# Reading a nanobody interface with a Leptospira DUF3347 protein

A glutamate sits on a strand near the C-terminal end of the target, a DUF3347 domain-containing protein from Leptospira ryugenii. It shares the site with two methionines, a proline and an aspartate in loops, so a binder meets both negative charge and nonpolar surface.

Target sequence: MVERLFLENEKVHELLLKDPTKAHLTTIKQILNEASKSENSNFKIWAEQSSQFFLENPKGEDDLYQKLSDFSLKLLELKKISQYQGKYNKFYCPMVDKYWVSQDTVVRNPYAEDMRDCGELLTE

Starting nanobody: QVQLQESGGGLVQAGGSLRLSCAVSGITVSTYNMYWYRQAPGKQRELVAIILKSGRAGYADSAKGRFTISRDNTKNTVYLQMDNLKPEDTAVYYCNAFSNSVRYWGQGTQVTVSS

A model of the two together, with the target as the first chain:
Amino acid sequence: MVERLFLENEKVHELLLKDPTKAHLTTIKQILNEASKSENSNFKIWAEQSSQFFLENPKGEDDLYQKLSDFSLKLLELKKISQYQGKYNKFYCPMVDKYWVSQDTVVRNPYAEDMRDCGELLTE
Amino acid sequence: QVQLQESGGGLVQAGGSLRLSCAVSGITVSTYNMYWYRQAPGKQRELVAIILKSGRAGYADSAKGRFTISRDNTKNTVYLQMDNLKPEDTAVYYCNAFSNSVRYWGQGTQVTVSS
């Protein structure tokens, strides 16, 4: 479950970089629905809180990116509560004021088509 | 020992120009993304301009077409050229560098635009 969420987030990250018209939230929402039925109360609560970002379909590109930014921060929270050992980095770009999480070790900003190198690698 | 020192602020009439400078020591500006922020009284600090390591510049909507960020690597200095100033540009302007979850701030320089 945890690994599936990180893998799906990585797929969306790559789609935003290569072909953003194919980026969608369907699989993330499906996994969150499964997680909300977990017998582990911490995962259930986390999934319920995270699902709030996706109750409505995005109202455009900036709204989609804000939802993904918020979800990226929830994924880092999930990594802590699950003690998941996957190697993922936190990034932030002040120009768009948004976060992303990826296995990348260099900045590849999914939200700034004209400034893919805009961002800072953050340490946890 | 990282120091960012802004200068060039002051009082100017609307429609006028100012050039801000940020003299940097302790880091090499060409290896960092460098920023200008501003903060008006009672408002949150906001990004004005960025110059990336690559030399590419970006601007907030409020600054586009009027402000130009630039960098002189031989002087280790970042500039903000501000043209066609408006009263809404009145703020303290801060130079900033960000790397590895550490922000370095300058002391700020006051820009006041009178109508």

Numbering runs sequentially along each chain, without an antibody scheme. Structures and outcomes alike were computed rather than measured, with binding changes reflecting a prediction of each variant's interface.

In the starting model, binder Tyr35 and Phe98 met that glutamate, Glu120, while binder Leu47, Ile50 and Leu52 lay against the loops carrying target Met95 and Met115. Each mutant was made from the best nanobody so far, called the reference.

## 1. Tyr32→Asn and Ile50→Met

With Tyr32→Asn and Ile50→Met, predicted binding came out stronger than for the starting design. In CDR2, Met50 kept isoleucine's contact with target Met95 and also reached Met115 and Cys118. Position 32 in CDR1 made no steady contact in either form. Binder Asn33 and Ser101 lost hydrogen bonds to the target backbone. Neither mutation could be credited alone, and both were carried forward.

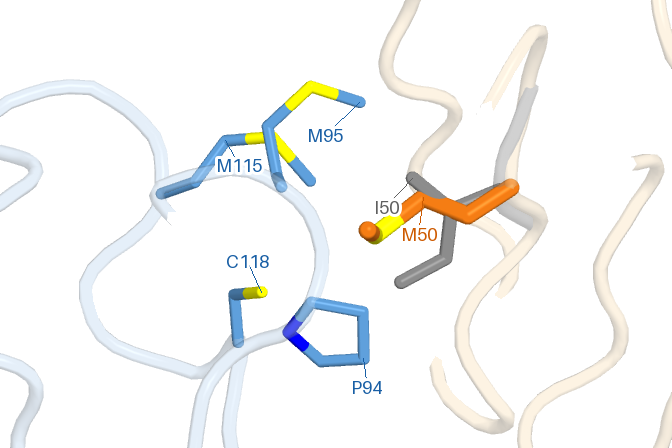
Ile50→Met, with the old side chain gray, the new one orange, and target Pro94, Met95, Met115 and Cys118 blue. The close-ups each come from a single predicted structure, whose polar contacts are dashed; only those that persist from model to model count as bonds in the text.

## 2. Asn33→Leu and Tyr35→Asn

When Asn33→Leu and Tyr35→Asn were introduced, the modelled complex was far weaker, with no reliable placement of the binder. In CDR1, Tyr35 had rested on target Pro94 and hydrogen-bonded to Glu120, while Asn33 grazed target Gly119. An asparagine at 35 was probably too short for either of tyrosine's jobs.

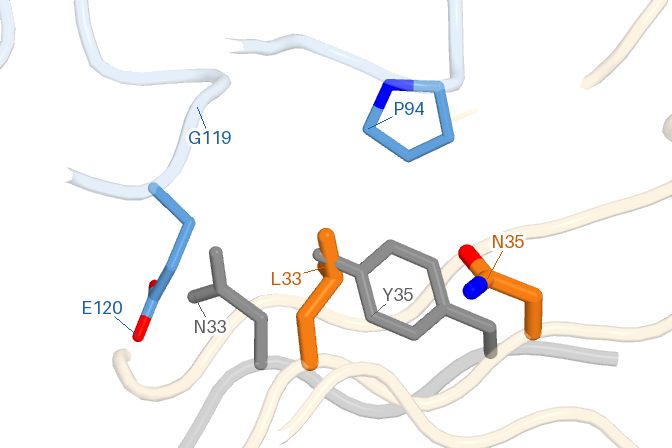
Tyr35→Asn and Asn33→Leu beside target Pro94, Gly119 and Glu120.

## 3. Tyr35→Phe and Phe98→Pro

The predicted outcome of Tyr35→Phe and Phe98→Pro was a large loss of engagement, leaving no dependable bound structure. One mutation removed the hydroxyl that bonded to target Glu120. The other removed the CDR3 ring lying against target Glu120 and Leu122. Either could have mattered.

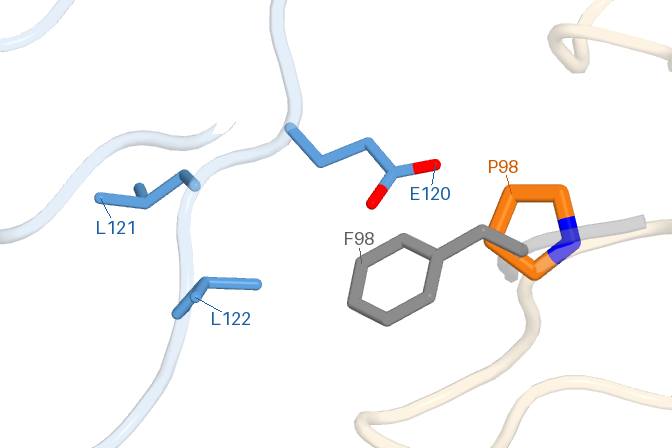
Phe98→Pro laid onto the reference pose, with target Glu120, Leu121 and Leu122.

## 4. Ser54→Arg

Making Ser54→Arg was predicted to compromise binding. Ser54 in CDR2 had hydrogen-bonded to target Asp117, which arginine only brushed, and binder Arg56 lost its salt bridge to the same aspartate. A short, well-placed donor apparently suited this spot better than an extra positive charge.

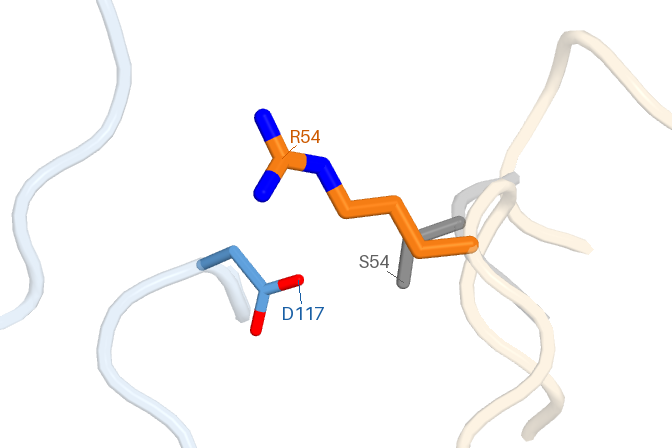
Ser54→Arg beside target Asp117.

## 5. Met50→Leu and Phe98→Lys

With Met50→Leu and Phe98→Lys, computed binding came out far weaker than for the reference, and the binder's position was uncertain. Leucine kept position 50 nonpolar where it had met the target's methionines. Lysine offered a charge complementary to target Glu120, but perhaps could not replace the ring's broad surface.

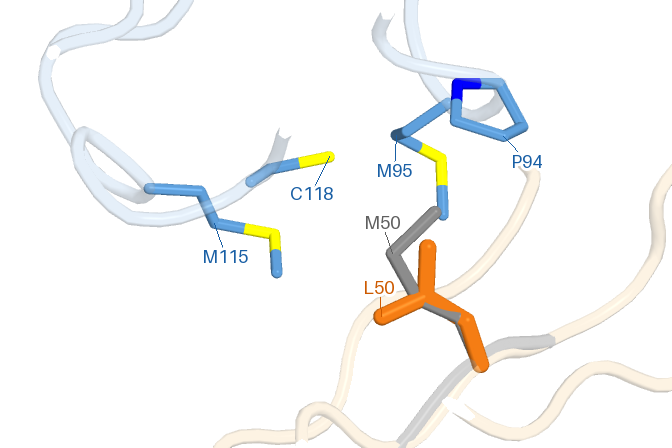
Met50→Leu laid onto the reference pose, with target Pro94, Met95, Met115 and Cys118.

## 6. Met50→Arg and Gly58→Ala

When Met50→Arg and Gly58→Ala were introduced, the predicted complex was much weaker and had no trustworthy geometry. Both CDR2 positions had faced target Met95 and Met115, the glycine only marginally. Burying a charge there may have been costly, as may adding a methyl group at 58.

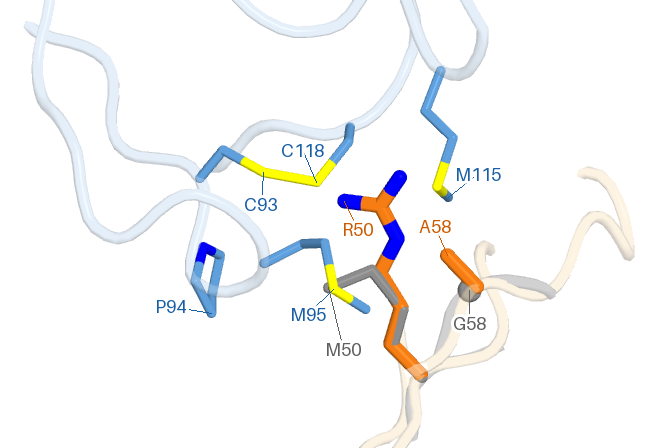
Met50→Arg and Gly58→Ala overlaid on the reference pose, with target Cys93, Pro94, Met95, Met115 and Cys118.

## 7. Leu52→Phe and Ser101→Gly

The computed outcome of Leu52→Phe and Ser101→Gly was a severe loss, with no convincing docked arrangement. Leu52 in CDR2 had nestled against target Met115, Asp117 and Cys118, where a rigid ring may have fitted poorly. Ser101 had only skimmed target Leu121 and Thr123, although glycine could have loosened CDR3.

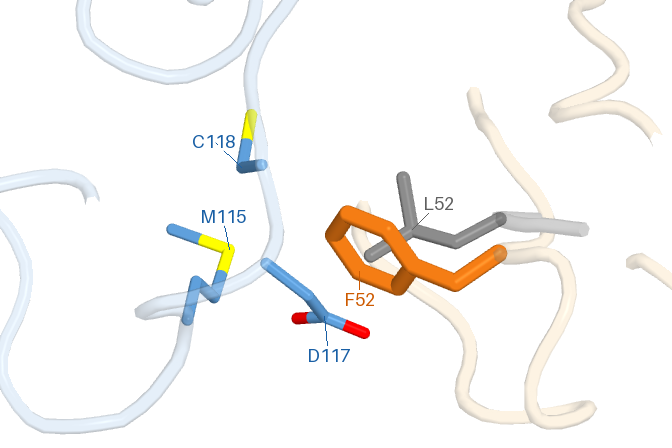
Leu52→Phe beside target Met115, Asp117 and Cys118.

## 8. Phe98→Arg and Ser101→Tyr

Making Phe98→Arg and Ser101→Tyr was predicted to compromise binding badly, and the new contacts could not be read reliably. As with lysine, a positive side chain replaced the ring over target Glu120 and Leu122. Lost packing was a plausible cause, though the added bulk at 101 may have contributed.

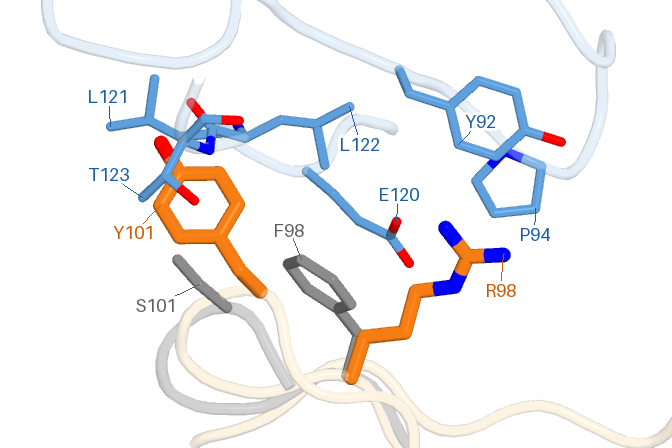
Phe98→Arg and Ser101→Tyr overlaid on the reference pose, with target Tyr92, Pro94 and Glu120 through Thr123.

## 9. Arg56→Glu and Ser101→Leu

With Arg56→Glu and Ser101→Leu, predicted binding came out weaker. Position 56 in CDR2 still leaned on target Met115, but its salt bridge with target Asp117 gave way to neighbouring negative charges. Their repulsion probably outweighed any benefit from Leu101's new contact with target Leu122.

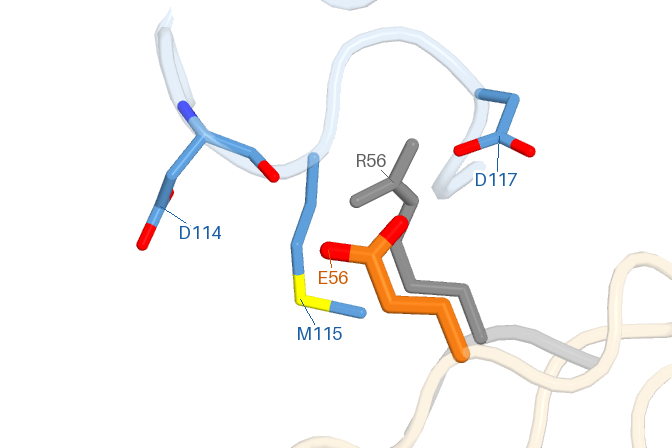
Arg56→Glu beside target Asp114, Met115 and Asp117.

## 10. Ser54→Ile and Phe98→Leu

When Ser54→Ile and Phe98→Leu were introduced, the modelled complex was far weaker and its arrangement unresolved. Isoleucine lacked the hydroxyl that had bonded to target Asp117, and leucine offered less surface to target Glu120 and Leu122. The two costs could not be separated.

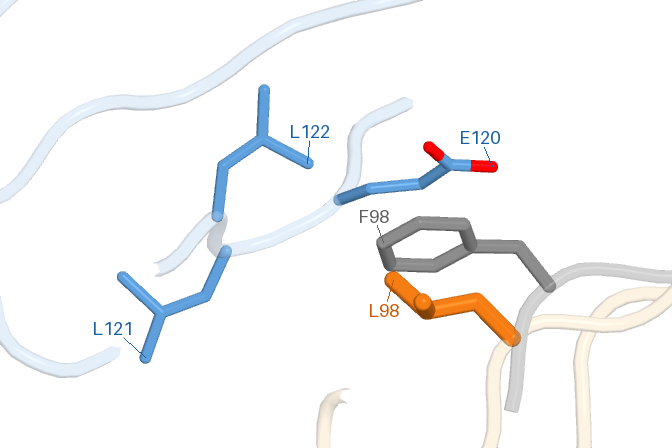
Phe98→Leu beside target Glu120, Leu121 and Leu122.

## 11. Ser54→Pro

The predicted outcome of Ser54→Pro was a loss of engagement. The hydrogen bond to target Asp117 dwindled to a glancing contact. Proline and arginine differ greatly, yet both gave up this bond, which suggested it was the useful feature of serine.

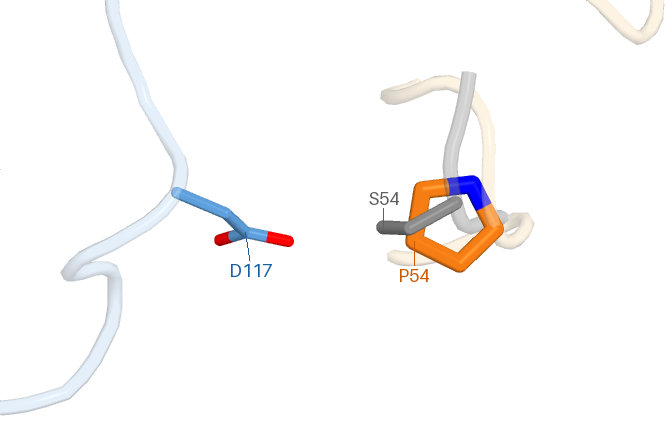
Ser54→Pro beside target Asp117.

## 12. Tyr59→Ser

Making Tyr59→Ser was predicted to leave binding essentially untouched. Both side chains at this CDR2 position lay at the fringe of target Met95, so the ring probably contributed little. The reference kept its tyrosine.

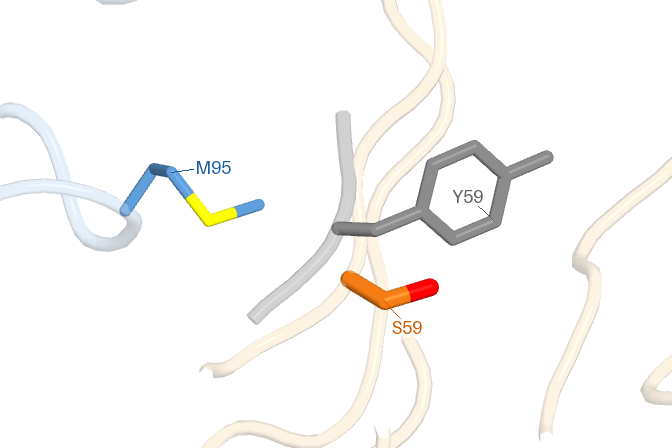
Tyr59→Ser beside target Met95.

## 13. Met50→Ile and Arg103→Gln

With Met50→Ile and Arg103→Gln, computed binding came out stronger, and this mutant became the reference. The restored isoleucine contacted only target Met95, and Gln103 in CDR3 gave up a salt bridge with target Glu120. Those losses did not explain the gain.

Elsewhere, however, binder Asn33 gained hydrogen bonds to target Glu120 and the Gly119 backbone, and binder Tyr35 settled against Glu120. Removing the arginine may have freed the glutamate for CDR1, though neither mutation was tested alone.

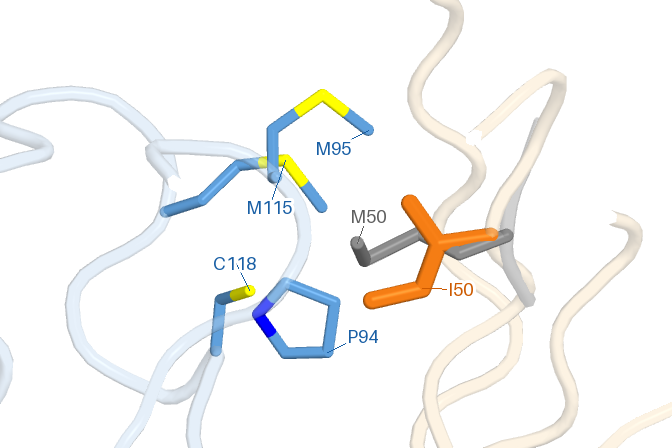
Met50→Ile beside target Pro94, Met95, Met115 and Cys118.

## 14. Arg56→Pro and Gly58→Arg

When Arg56→Pro and Gly58→Arg were introduced, the predicted complex was weaker. Arg56 had lain along target Met115 and hydrogen-bonded to the Asp114 backbone, and proline did neither. Arg58 picked up contact with Met115, but binder Leu52 slipped off target Asp117. The new packing apparently did not repay the losses.

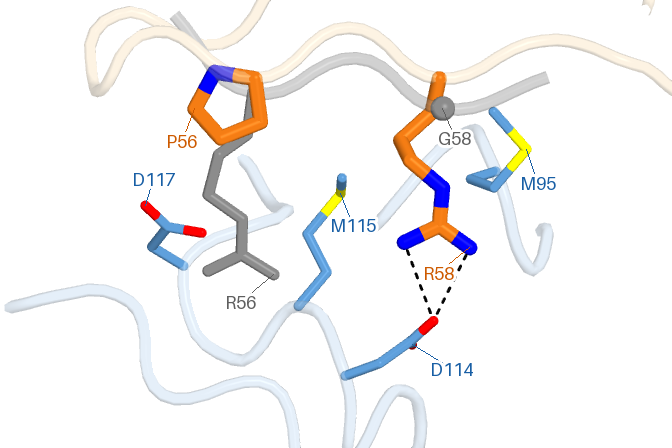
Gly58→Arg and Arg56→Pro beside target Met95, Asp114, Met115 and Asp117.

## 15. Leu52→Phe and Ser54→Phe

The modelled outcome of Leu52→Phe and Ser54→Phe was a large loss. Phe52 kept contact with target Asp117 and Cys118 but lost Met115, while position 54 only brushed Asp117 before and after. Binder Asn33 also lost its bond to the target Gly119 backbone, suggesting that the bulkier CDR2 disturbed the neighbouring fit.

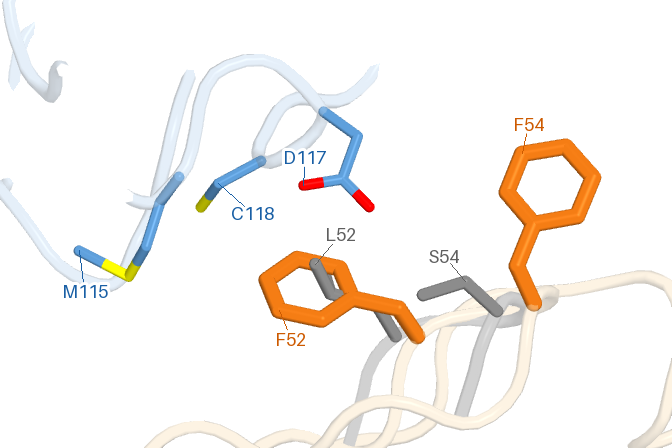
Leu52→Phe and Ser54→Phe beside target Met115, Asp117 and Cys118.

## 16. Gly58→Asn

Making Gly58→Asn was predicted to compromise binding severely. Asparagine pressed against target Met95 and Met115, which glycine had scarcely reached, so more contact did not mean a better fit. A polar amide may have suited those methionines poorly, or the binder's backbone may have needed glycine's flexibility.

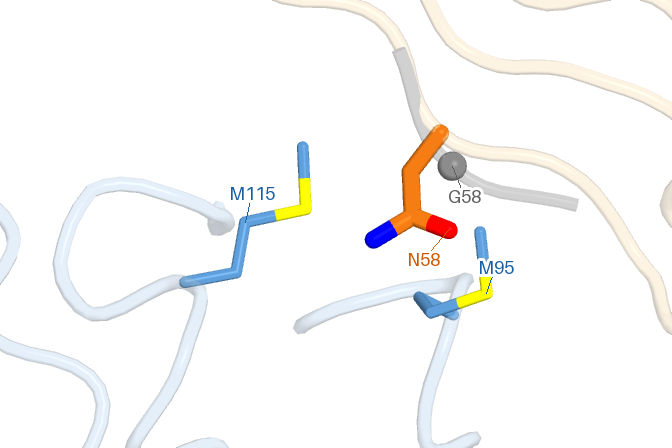
Gly58→Asn beside target Met95 and Met115.

## 17. Asn33→Ile and Leu52→Gln

With Asn33→Ile and Leu52→Gln, predicted binding came out far weaker, and no binding mode could be trusted. Isoleucine's side chain could not replace the hydrogen bonds to target Gly119 and Glu120, while glutamine put a polar group where leucine had covered target Met115 and Cys118. Either reversal of polarity could have been responsible.

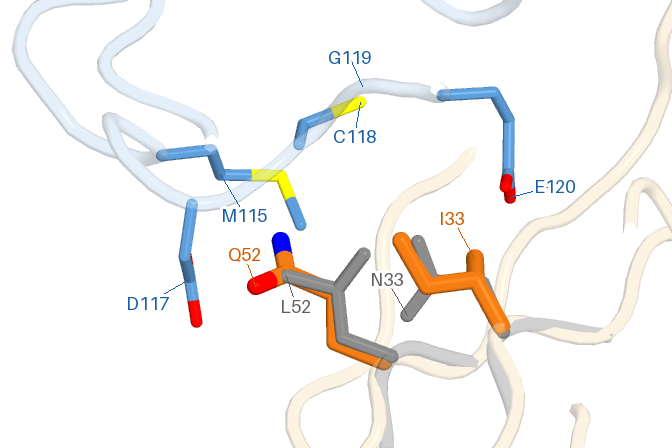
Leu52→Gln and Asn33→Ile laid onto the reference pose, with target Met115 and Asp117 through Glu120.

## 18. Tyr35→Phe

When Tyr35→Phe was introduced alone, the computed complex was far weaker, and the binder could not be placed with confidence. Phenylalanine retained the ring that had rested on target Pro94 and Glu120 and lacked only the hydroxyl. This pointed to the hydrogen bond with Glu120 as an anchor of the interface.

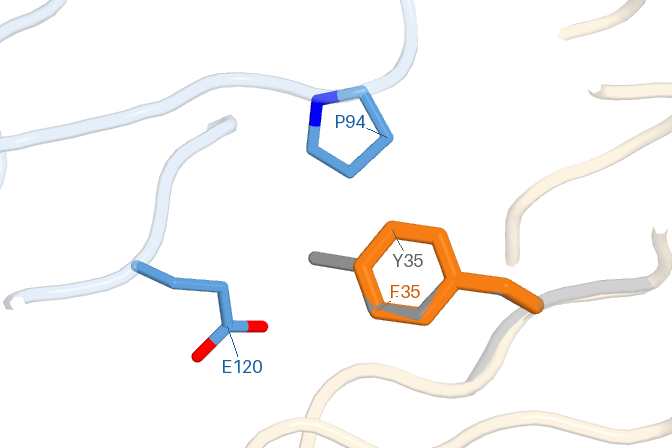
Tyr35→Phe overlaid on the reference pose, with target Pro94 and Glu120.

## 19. Phe98→Trp

The predicted outcome of Phe98→Trp was an improvement, and the mutation was kept. Tryptophan preserved the contacts with target Glu120 and Leu122 and extended to Tyr92. Binder Ser101 exchanged a hydrogen bond to the target Leu121 backbone for bonds to Thr123. The larger ring probably covered these strands more completely.

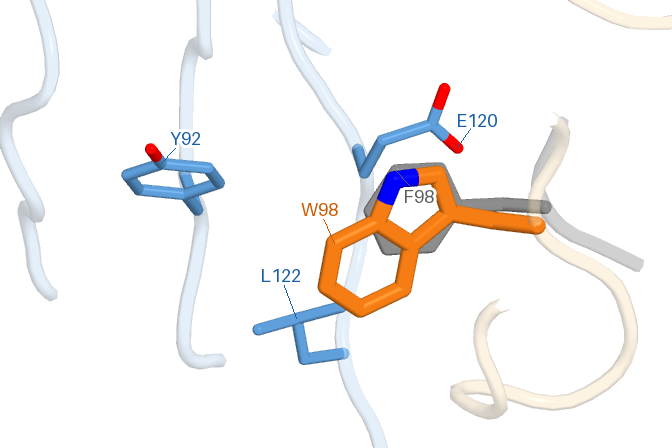
Phe98→Trp beside target Tyr92, Glu120 and Leu122.

## The resulting design and the target's preferences

Mutant 19 was the best overall, with predicted binding far better than the start and a confidently modelled interface. It carried Tyr32→Asn, Phe98→Trp and Arg103→Gln, position 50 having returned to isoleucine.

Final nanobody: QVQLQESGGGLVQAGGSLRLSCAVSGITVSTNNMYWYRQAPGKQRELVAIILKSGRAGYADSAKGRFTISRDNTKNTVYLQMDNLKPEDTAVYYCNAWSNSVQYWGQGTQVTVSS

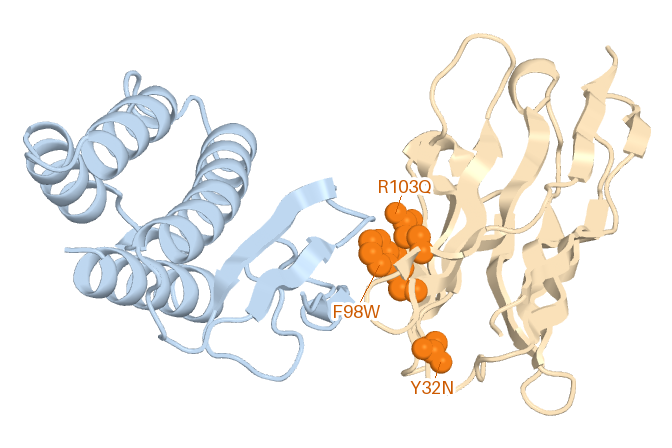
The whole final complex, with the target pale blue, the binder pale orange and the side chains that differ from the start as orange spheres.

The predictions favored a binder that surrounded target Glu120 with neutral hydrogen-bond donors and aromatic rings. Binder Tyr35 needed its hydroxyl, Asn33 supplied an amide, and position 98 did best with tryptophan. A salt bridge from binder position 103 was dispensable.

Against the target loops, they favored nonpolar side chains at binder positions 50 and 52, alongside the untested framework Leu47, and glycine at 58. Near target Asp117, they preferred a small hydroxyl at binder position 54 and arginine at 56.

The clearest things to avoid, each isolated by a single mutation, were losing the hydroxyl at 35 or 54 and placing asparagine at 58. Paired mutations argued less directly against nonaromatic residues at 98, nonpolar ones at 33, arginine at 50, a ring or amide at 52, and an acid or proline at 56.